# Designing a minibinder against the mono-oxygenase ydhR, edit by edit

The target was the mono-oxygenase ydhR from Alphaproteobacteria; the sequence used may be one domain of it. The binder was a 92-residue helical minibinder.

Target sequence: MILEMVSFERPEGFSDADLLEDARSTVAKWRADPDLIRKHFARAEDGTIAGIYLWPDRAAAERAHDAEWVERFRARTGRTPRFAYFDIFMLIDNTADSVEEFPLD

Starting binder sequence: SEDDEGLSPTGRRLRERMRENGYSEEDQEQVLRALKTGDYKNLSETALAILAYADEFDDDELAEFLREAAGKTFEEFREIQARLFAEARARR

This is the structural model for those sequences.
């Protein structure tokens, strides 16, 4: 189980409303991804923008965010995305009333 | 007044692509309204495909995707996308 954070500076001239419309333009794509478990579209306190993804494995994340995706992202936004990966070893989901553990290694 | 005024950067980009490719004014309006409101109900198959995949495909790839995806289930839609992506990358 992988948490992926993709972070970048706010694209030049984008308001918060512009960020929401851009996010909306991707909703149908992400809903069609059979591997994507969850995605949060977020703004940090310092203004950094992030997509926070829950994937079953690293390969699913890398298929969605390959080198071509990075090139298109830079062309579209003028920003370079940064990637951070976390191996999830425990997940508490109170909405599902569950605690799940995942082997590290 | 109804041209690019009031459109987000994303809305303007998608409008330009749709017009260059000759999509109907009705499909264009559906796409732009969905962006502005977040309401994805009752979209044509064309409008939905544009929203889902316009930034994933160039214009020829999008046209091919729309032709193959017409009337498909969610799972078939995703399989077509994955294949066309792989084919497009192989051509580059």

The site lay mostly on two helical stretches of the target, one from Asp18 to Ala32 and the other from Glu68 to Arg76, with Phe14 in a loop beside them. It was a highly charged surface. Asp18, Glu21, Asp22, Glu68 and Glu71 supplied negative charge, Arg24, Lys29, Arg72 and Arg76 supplied positive charge, and Ala28 and Ala32 formed a small nonpolar patch.

Structures and binding effects alike were calculated here; nobody measured them. The starting binder had no reliably modelled pose, so its contacts could not be read at first. Each variant was built on the best design so far, called the parent sequence.

## 1. S8Y and Y40I

Both edits fell in binder loops. S8Y replaced a small polar residue with a large aromatic one, and Y40I replaced an aromatic residue with a purely aliphatic one. No trustworthy contacts were available for either original residue.

Computed binding went down, and the parent sequence was kept. The variant had no dependable pose either, so contacts don't explain the drop. Losing the ring and hydroxyl of Tyr40 may have contributed, but the two edits were not separated.

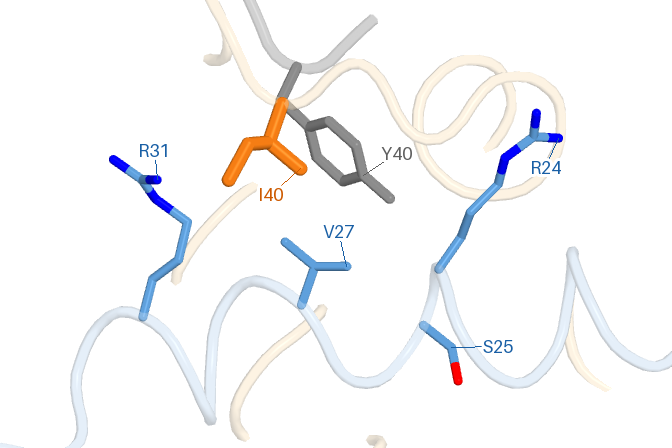
Close-up of Y40I, with the old side chain in gray, the new one in orange and the target's Arg24, Ser25, Val27 and Arg31 in blue. Each close-up shows one of several predicted models, with close polar atoms joined by dashes; a bond that most other predictions lack is treated as absent in the text.

## 2. F74E

This edit put a negative charge in place of a large aromatic side chain on binder helix 5. What Phe74 touched, if anything, was unclear.

Predicted affinity was essentially unchanged, and the edit was not carried forward. There was still no reliable pose. One plausible reading is that position 74 sat away from the target, since so drastic a chemical change mattered so little.

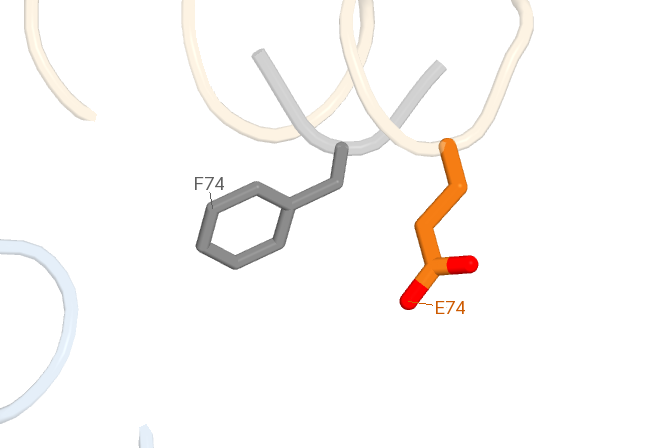
Close-up of F74E, the old binder laid onto the new pose, with no target residue near enough to be drawn.

## 3. K36R and A54L

K36R, on binder helix 2, exchanged one positively charged residue for another. A54L, on helix 3, enlarged a small nonpolar side chain. The parent sequence still offered no readable contacts at either position.

The pair was disfavored by the calculation, and the parent sequence stayed as it was. No confident contacts appeared. Lys36 kept its charge and residue 54 stayed nonpolar, so neither charge nor polarity accounts for the result. The added bulk at 54 is one possibility, unproven here.

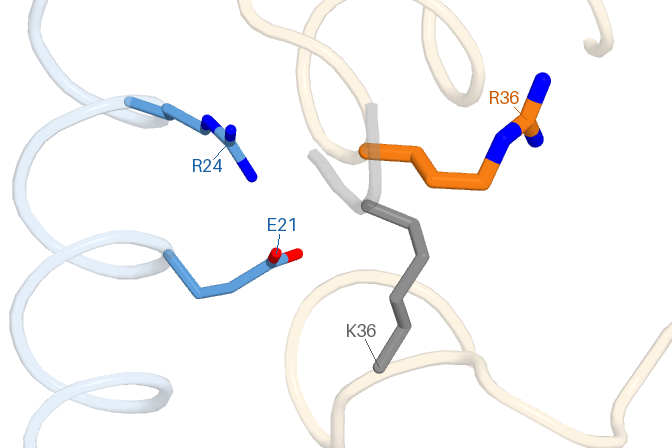
Close-up of K36R, with the target's Glu21 and Arg24.

## 4. A52R and E56D

Both edits were on binder helix 3. A52R turned a tiny side chain into a long, positively charged one, while E56D shortened an acid and kept its charge. Neither original residue had a contact that could be trusted.

This variant was predicted to strengthen binding, and both edits entered the parent sequence. The pose now became readable: Arg52 lay against the target's Ala28, Lys29 and Ala32, and the backbone of Asp56 hydrogen-bonded to Arg72. The longer side chain at 52 probably covered surface that alanine could not reach, though the share owed to each edit is unknown.

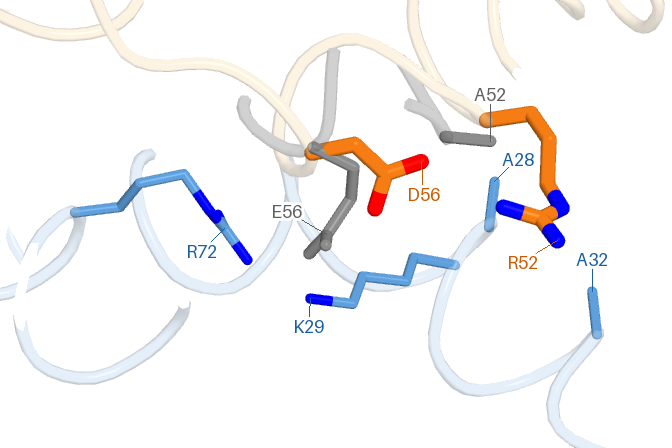
Close-up of E56D and A52R, with the target's Ala28, Lys29, Ala32 and Arg72.

## 5. R52A and D56V

R52A removed the side chain resting on Ala28, Lys29 and Ala32. D56V replaced the acid whose backbone bonded to Arg72 with a nonpolar residue.

Computed binding fell sharply, so neither edit was kept. The confident pose was lost along with its contacts. Valine still has a backbone, so the missing negative charge near the target's basic residues may have mattered, as may the lost reach at 52.

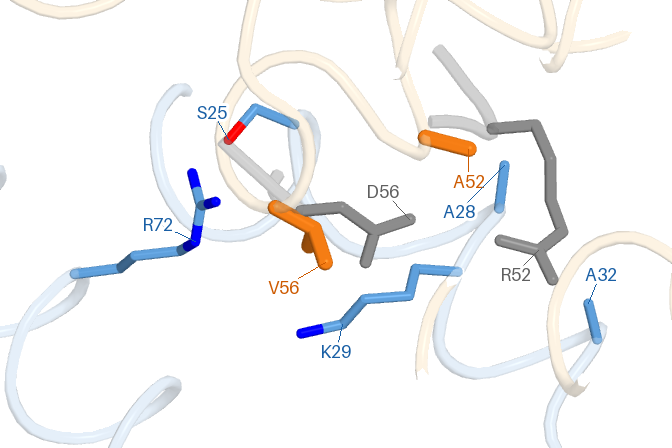
Close-up of R52A and D56V, with the target's Ser25, Ala28, Lys29, Ala32 and Arg72.

## 6. R52A and F85I

Here R52A again removed the contacts with Ala28, Lys29 and Ala32. F85I, on binder helix 5, swapped an aromatic side chain that only grazed the target's Arg72 for an aliphatic one.

The calculation expected this to hurt binding badly, and the parent sequence stood. No reliable contacts remained. Arg52 had the larger contact to lose, which makes its removal a reasonable suspect, but the pairing leaves that unproven.

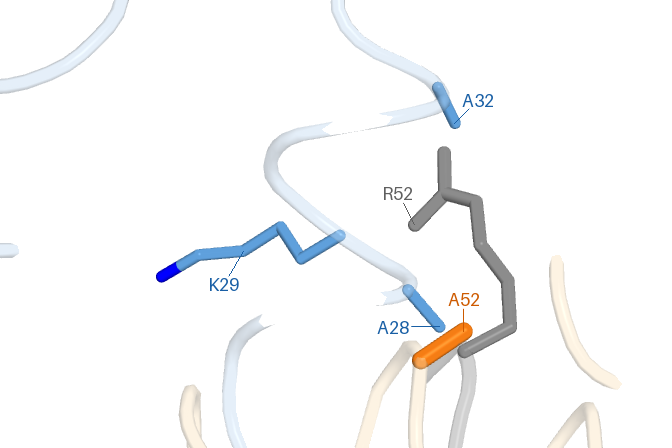
Close-up of R52A, with the target's Ala28, Lys29 and Ala32.

## 7. K36E and R52A

Lys36 packed against the target's Glu21 and formed a salt bridge with it, while its backbone hydrogen-bonded to Arg24. K36E reversed that charge. R52A once more took away the side chain covering Ala28, Lys29 and Ala32.

Predicted affinity decreased greatly, and neither edit was adopted. The model could no longer place the binder with confidence. A glutamate facing Glu21 would set two negative charges against each other, a likely source of harm alongside the loss at 52.

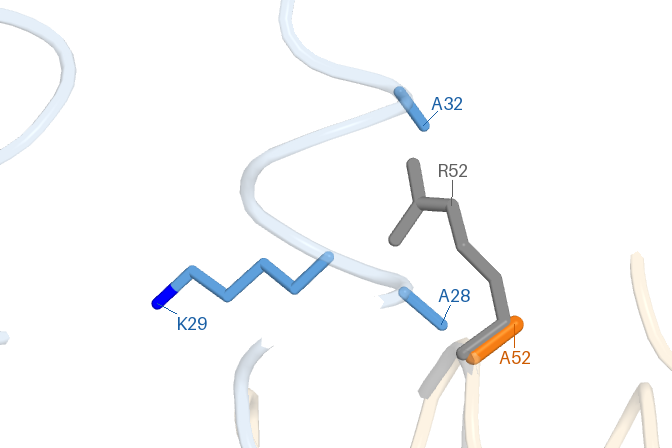
Close-up of R52A, the variant laid onto the earlier design's pose, with the target's Ala28, Lys29 and Ala32.

## 8. K36Y and G38D

K36Y replaced the lysine paired with Glu21 by a neutral aromatic residue. G38D added a negative charge in a binder loop, where Gly38 had made only slight contact with Arg24.

Binding was predicted to weaken severely, leaving the parent sequence in place. No contact survived that could be trusted. Tyrosine cannot form a salt bridge with Glu21, which probably counted against it. What G38D did on its own cannot be told.

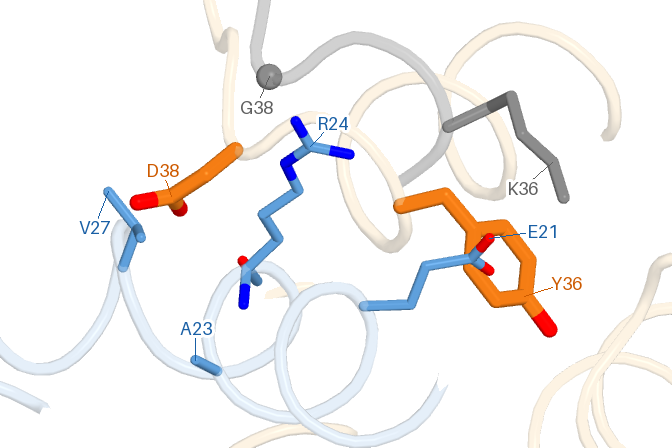
Close-up of G38D and K36Y, the variant laid onto the earlier design's pose, with the target's Glu21, Ala23, Arg24 and Val27.

## 9. R52K and E61L

R52K kept the positive charge at the position lying against Ala28, Lys29 and Ala32. E61L, on binder helix 4, replaced an acid that lightly touched the target's Arg72 with a nonpolar residue.

By calculation, this pair too was strongly unfavorable, and it was dropped. The pose was no longer dependable. Positive charge at 52 was evidently not enough to rescue the variant, and losing the acid near Arg72 may have added to the damage.

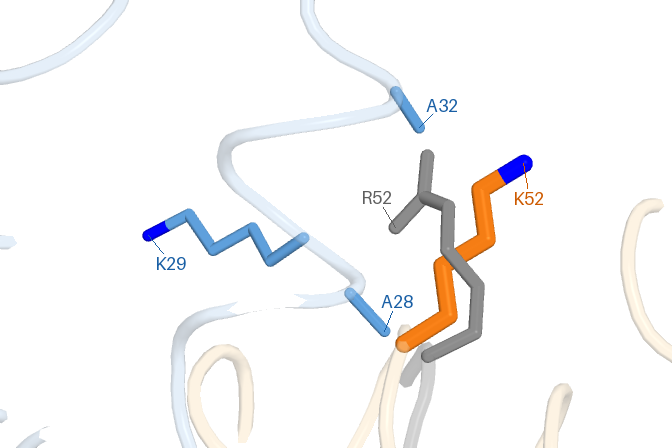
Close-up of R52K, with the target's Ala28, Lys29 and Ala32.

## 10. K36D

This edit stood alone. Lys36 still packed on Glu21, held a salt bridge with it, and bonded to Arg24 through its backbone. K36D put a short acid there instead.

Computed binding went down by a large margin, and Lys36 was retained. The confident pose disappeared. With no second edit to blame, the loss belonged to this position, most likely because an acid was placed opposite the acidic Glu21.

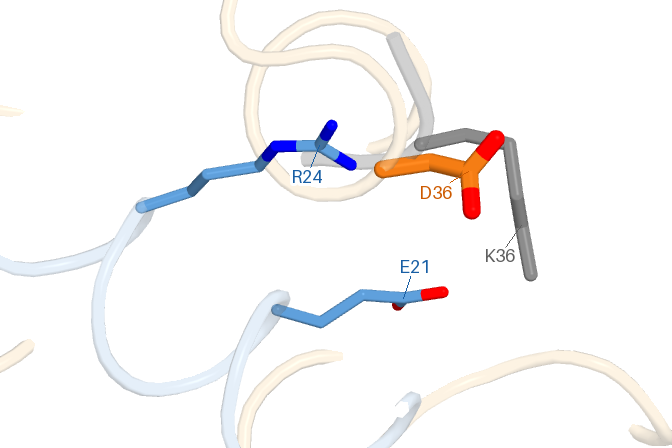
Close-up of K36D, the variant laid onto the earlier design's pose, with the target's Glu21 and Arg24.

## 11. D55L and R89H

Asp55, on binder helix 3, packed on the target's Thr26 and Lys29 and formed a salt bridge with Lys29. D55L made it nonpolar. Arg89, on helix 5, had a salt bridge with Asp66 and packed on Glu68; R89H put a smaller aromatic side chain there.

The variant was expected to bind far less well, so the parent sequence was unchanged. No reliable contacts were left. Leucine cannot pair with Lys29, a probable part of the problem, but the effect of R89H was not isolated.

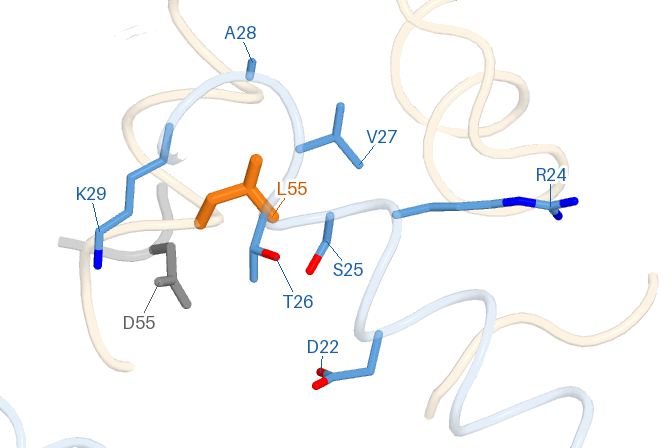
Close-up of D55L, the variant laid onto the earlier design's pose, with the target's Asp22, Arg24, Ser25, Thr26, Val27, Ala28 and Lys29.

## 12. R13Y and Y40R

Arg13, on binder helix 1, made marginal contact with the target's Arg76. Tyr40 packed on Arg24 and Val27, and its side chain hydrogen-bonded to the backbone of Arg24. R13Y removed a positive charge, and Y40R introduced one.

Predicted affinity dropped steeply, and both edits were left behind. The modelled pose was no longer confident. An arginine at 40 would bring positive charge close to Arg24, a plausible reason, though R13Y was changed at the same time.

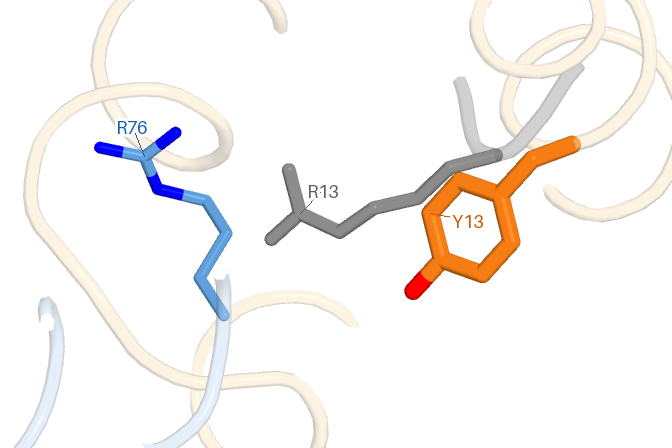
Close-up of R13Y, the variant laid onto the earlier design's pose, with the target's Arg76.

## 13. L35M and F85H

Leu35, on binder helix 2, packed on the target's Arg24 and Ser25, with a backbone hydrogen bond to Arg24. L35M kept the position nonpolar. F85H exchanged the phenylalanine brushing Arg72 for a smaller, more polar aromatic residue.

The calculation favored this variant, and both edits joined the parent sequence. Met35 packed on Glu21 and Ser25 and kept its backbone bond to Arg24, while His85 lightly touched Glu68 and Arg72. Elsewhere, Arg89 lost its salt bridge with Asp66, and Arg92 lost its contacts with Glu68. The contacts therefore don't account for the gain.

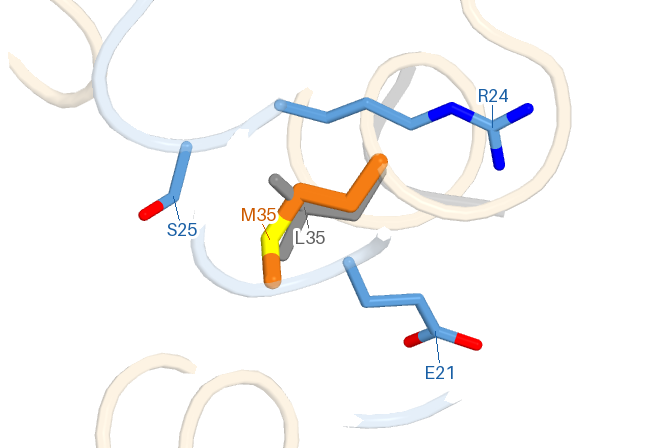
Close-up of L35M, with the target's Glu21, Arg24 and Ser25.

## 14. Y40F and R52A

Y40F removed only the hydroxyl from a tyrosine packed on the target's Arg24 and Val27. R52A removed the arginine lying on Ala28 and Ala32.

This combination was predicted to weaken binding drastically, and the parent sequence held. The contacts could no longer be modelled with confidence. Since phenylalanine kept the aromatic ring, the loss of Arg52's coverage may have weighed more, but a role for the hydroxyl can't be excluded.

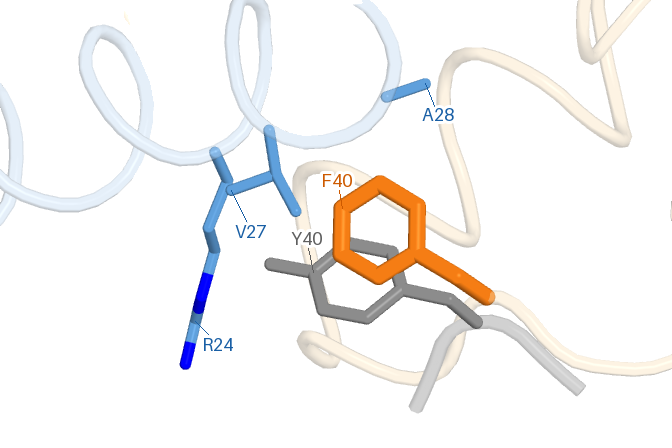
Close-up of Y40F, with the target's Arg24, Val27 and Ala28.

## 15. R89N

Arg89 now made only faint contact with the target's Asp66 and Glu68. This single edit replaced it with a shorter, neutral, polar residue.

Computed binding rose strongly, and R89N was carried forward. Asn89 packed on Glu68 and hydrogen-bonded to Arg72. The binder's Arg92 also came to pack on Glu68 and Arg72, despite its like charge to Arg72. A likely reason is that asparagine could bond to Arg72 without adding another positive charge beside it.

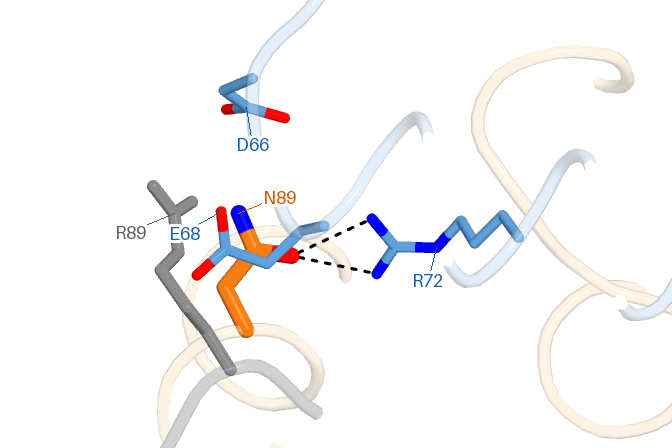
Close-up of R89N, with the target's Asp66, Glu68 and Arg72.

## 16. D55I

Asp55 packed on Thr26 and Lys29 and formed salt bridges with Lys29 and Arg76. D55I, again a lone edit, replaced the acid with an aliphatic residue.

A large loss of binding was calculated, so Asp55 stayed. Ile55 still packed on Ser25 and Thr26, but both salt bridges were gone. The hydrogen bonds from Asp56 and Asn89 to Arg72 were lost too, as was Arg92's packing there. Nonpolar contact probably could not repay the lost charge pairing.

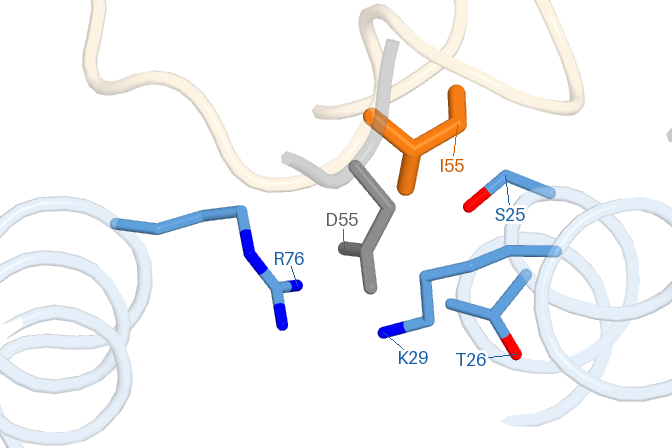
Close-up of D55I, with the target's Ser25, Thr26, Lys29 and Arg76.

## 17. D55I and H85F

D55I was combined here with H85F, which restored phenylalanine where His85 had hydrogen-bonded to Arg72.

The pair was expected to hurt binding, plainly though not drastically, and the parent sequence remained. Phe85 packed on Arg72, and Arg13 and Glu61 gained packing on Arg76 and Arg72. Yet Asp55's salt bridges were again absent, which likely outweighed those gains.

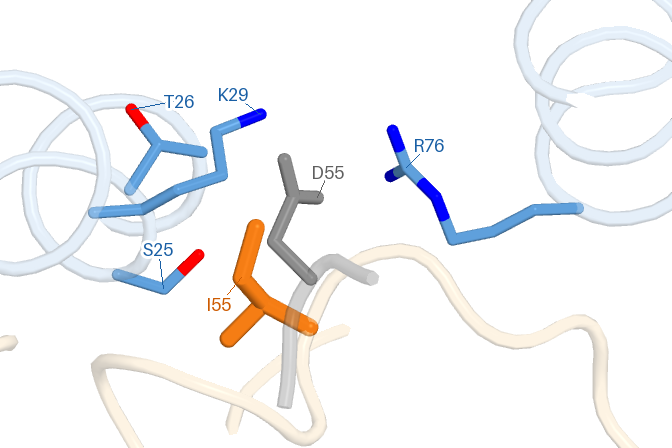
Close-up of D55I, with the target's Ser25, Thr26, Lys29 and Arg76.

## The best design

The best design overall was the variant that added R89N to A52R, E56D, L35M and F85H. Its predicted binding was far stronger than the starting binder's, and its modelled interface was confident.

Final binder sequence: SEDDEGLSPTGRRLRERMRENGYSEEDQEQVLRAMKTGDYKNLSETALAILRYADDFDDDELAEFLREAAGKTFEEFREIQARLHAEANARR

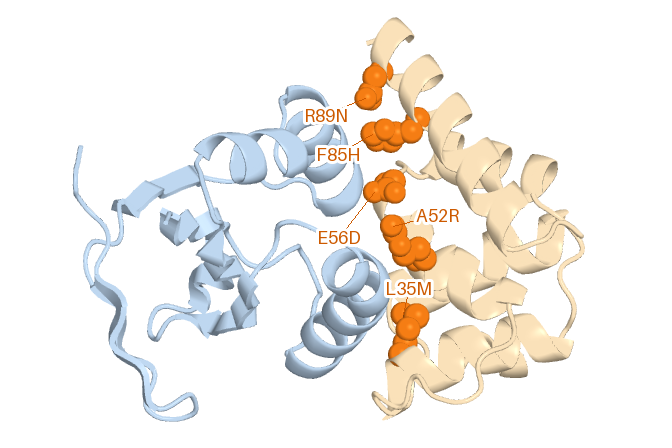
The whole final complex, with the target in pale blue, the binder in pale orange and the side chains that differ from the start as orange spheres.

## What this target wants from a binder

The predictions favor matching charge to charge across the site. The clearest positions are 36 and 55, where single edits did great computed harm. Position 36 needs a lysine facing the target's Glu21; acids there should be avoided, and tyrosine also fared badly in a paired test. Position 55 needs an acid for Lys29 and Arg76, and aliphatic residues are poor substitutes even when they still pack.

Around Arg72, the predictions favor a neutral, polar asparagine at 89, the best-supported gain. Histidine at 85 and acids at 56 and 61 also suit this region, though their separate effects were never isolated.

At 52, arginine over Ala28 and Ala32 looks valuable. Alanine and lysine both appeared in strongly disfavored variants, always with another edit. Tyrosine at 40, against Arg24 and Val27, is likewise the safer choice, and methionine at 35 is acceptable on similarly shared evidence. Above all, the predictions warn against like charges facing Glu21 and against trading a salt bridge for nonpolar bulk.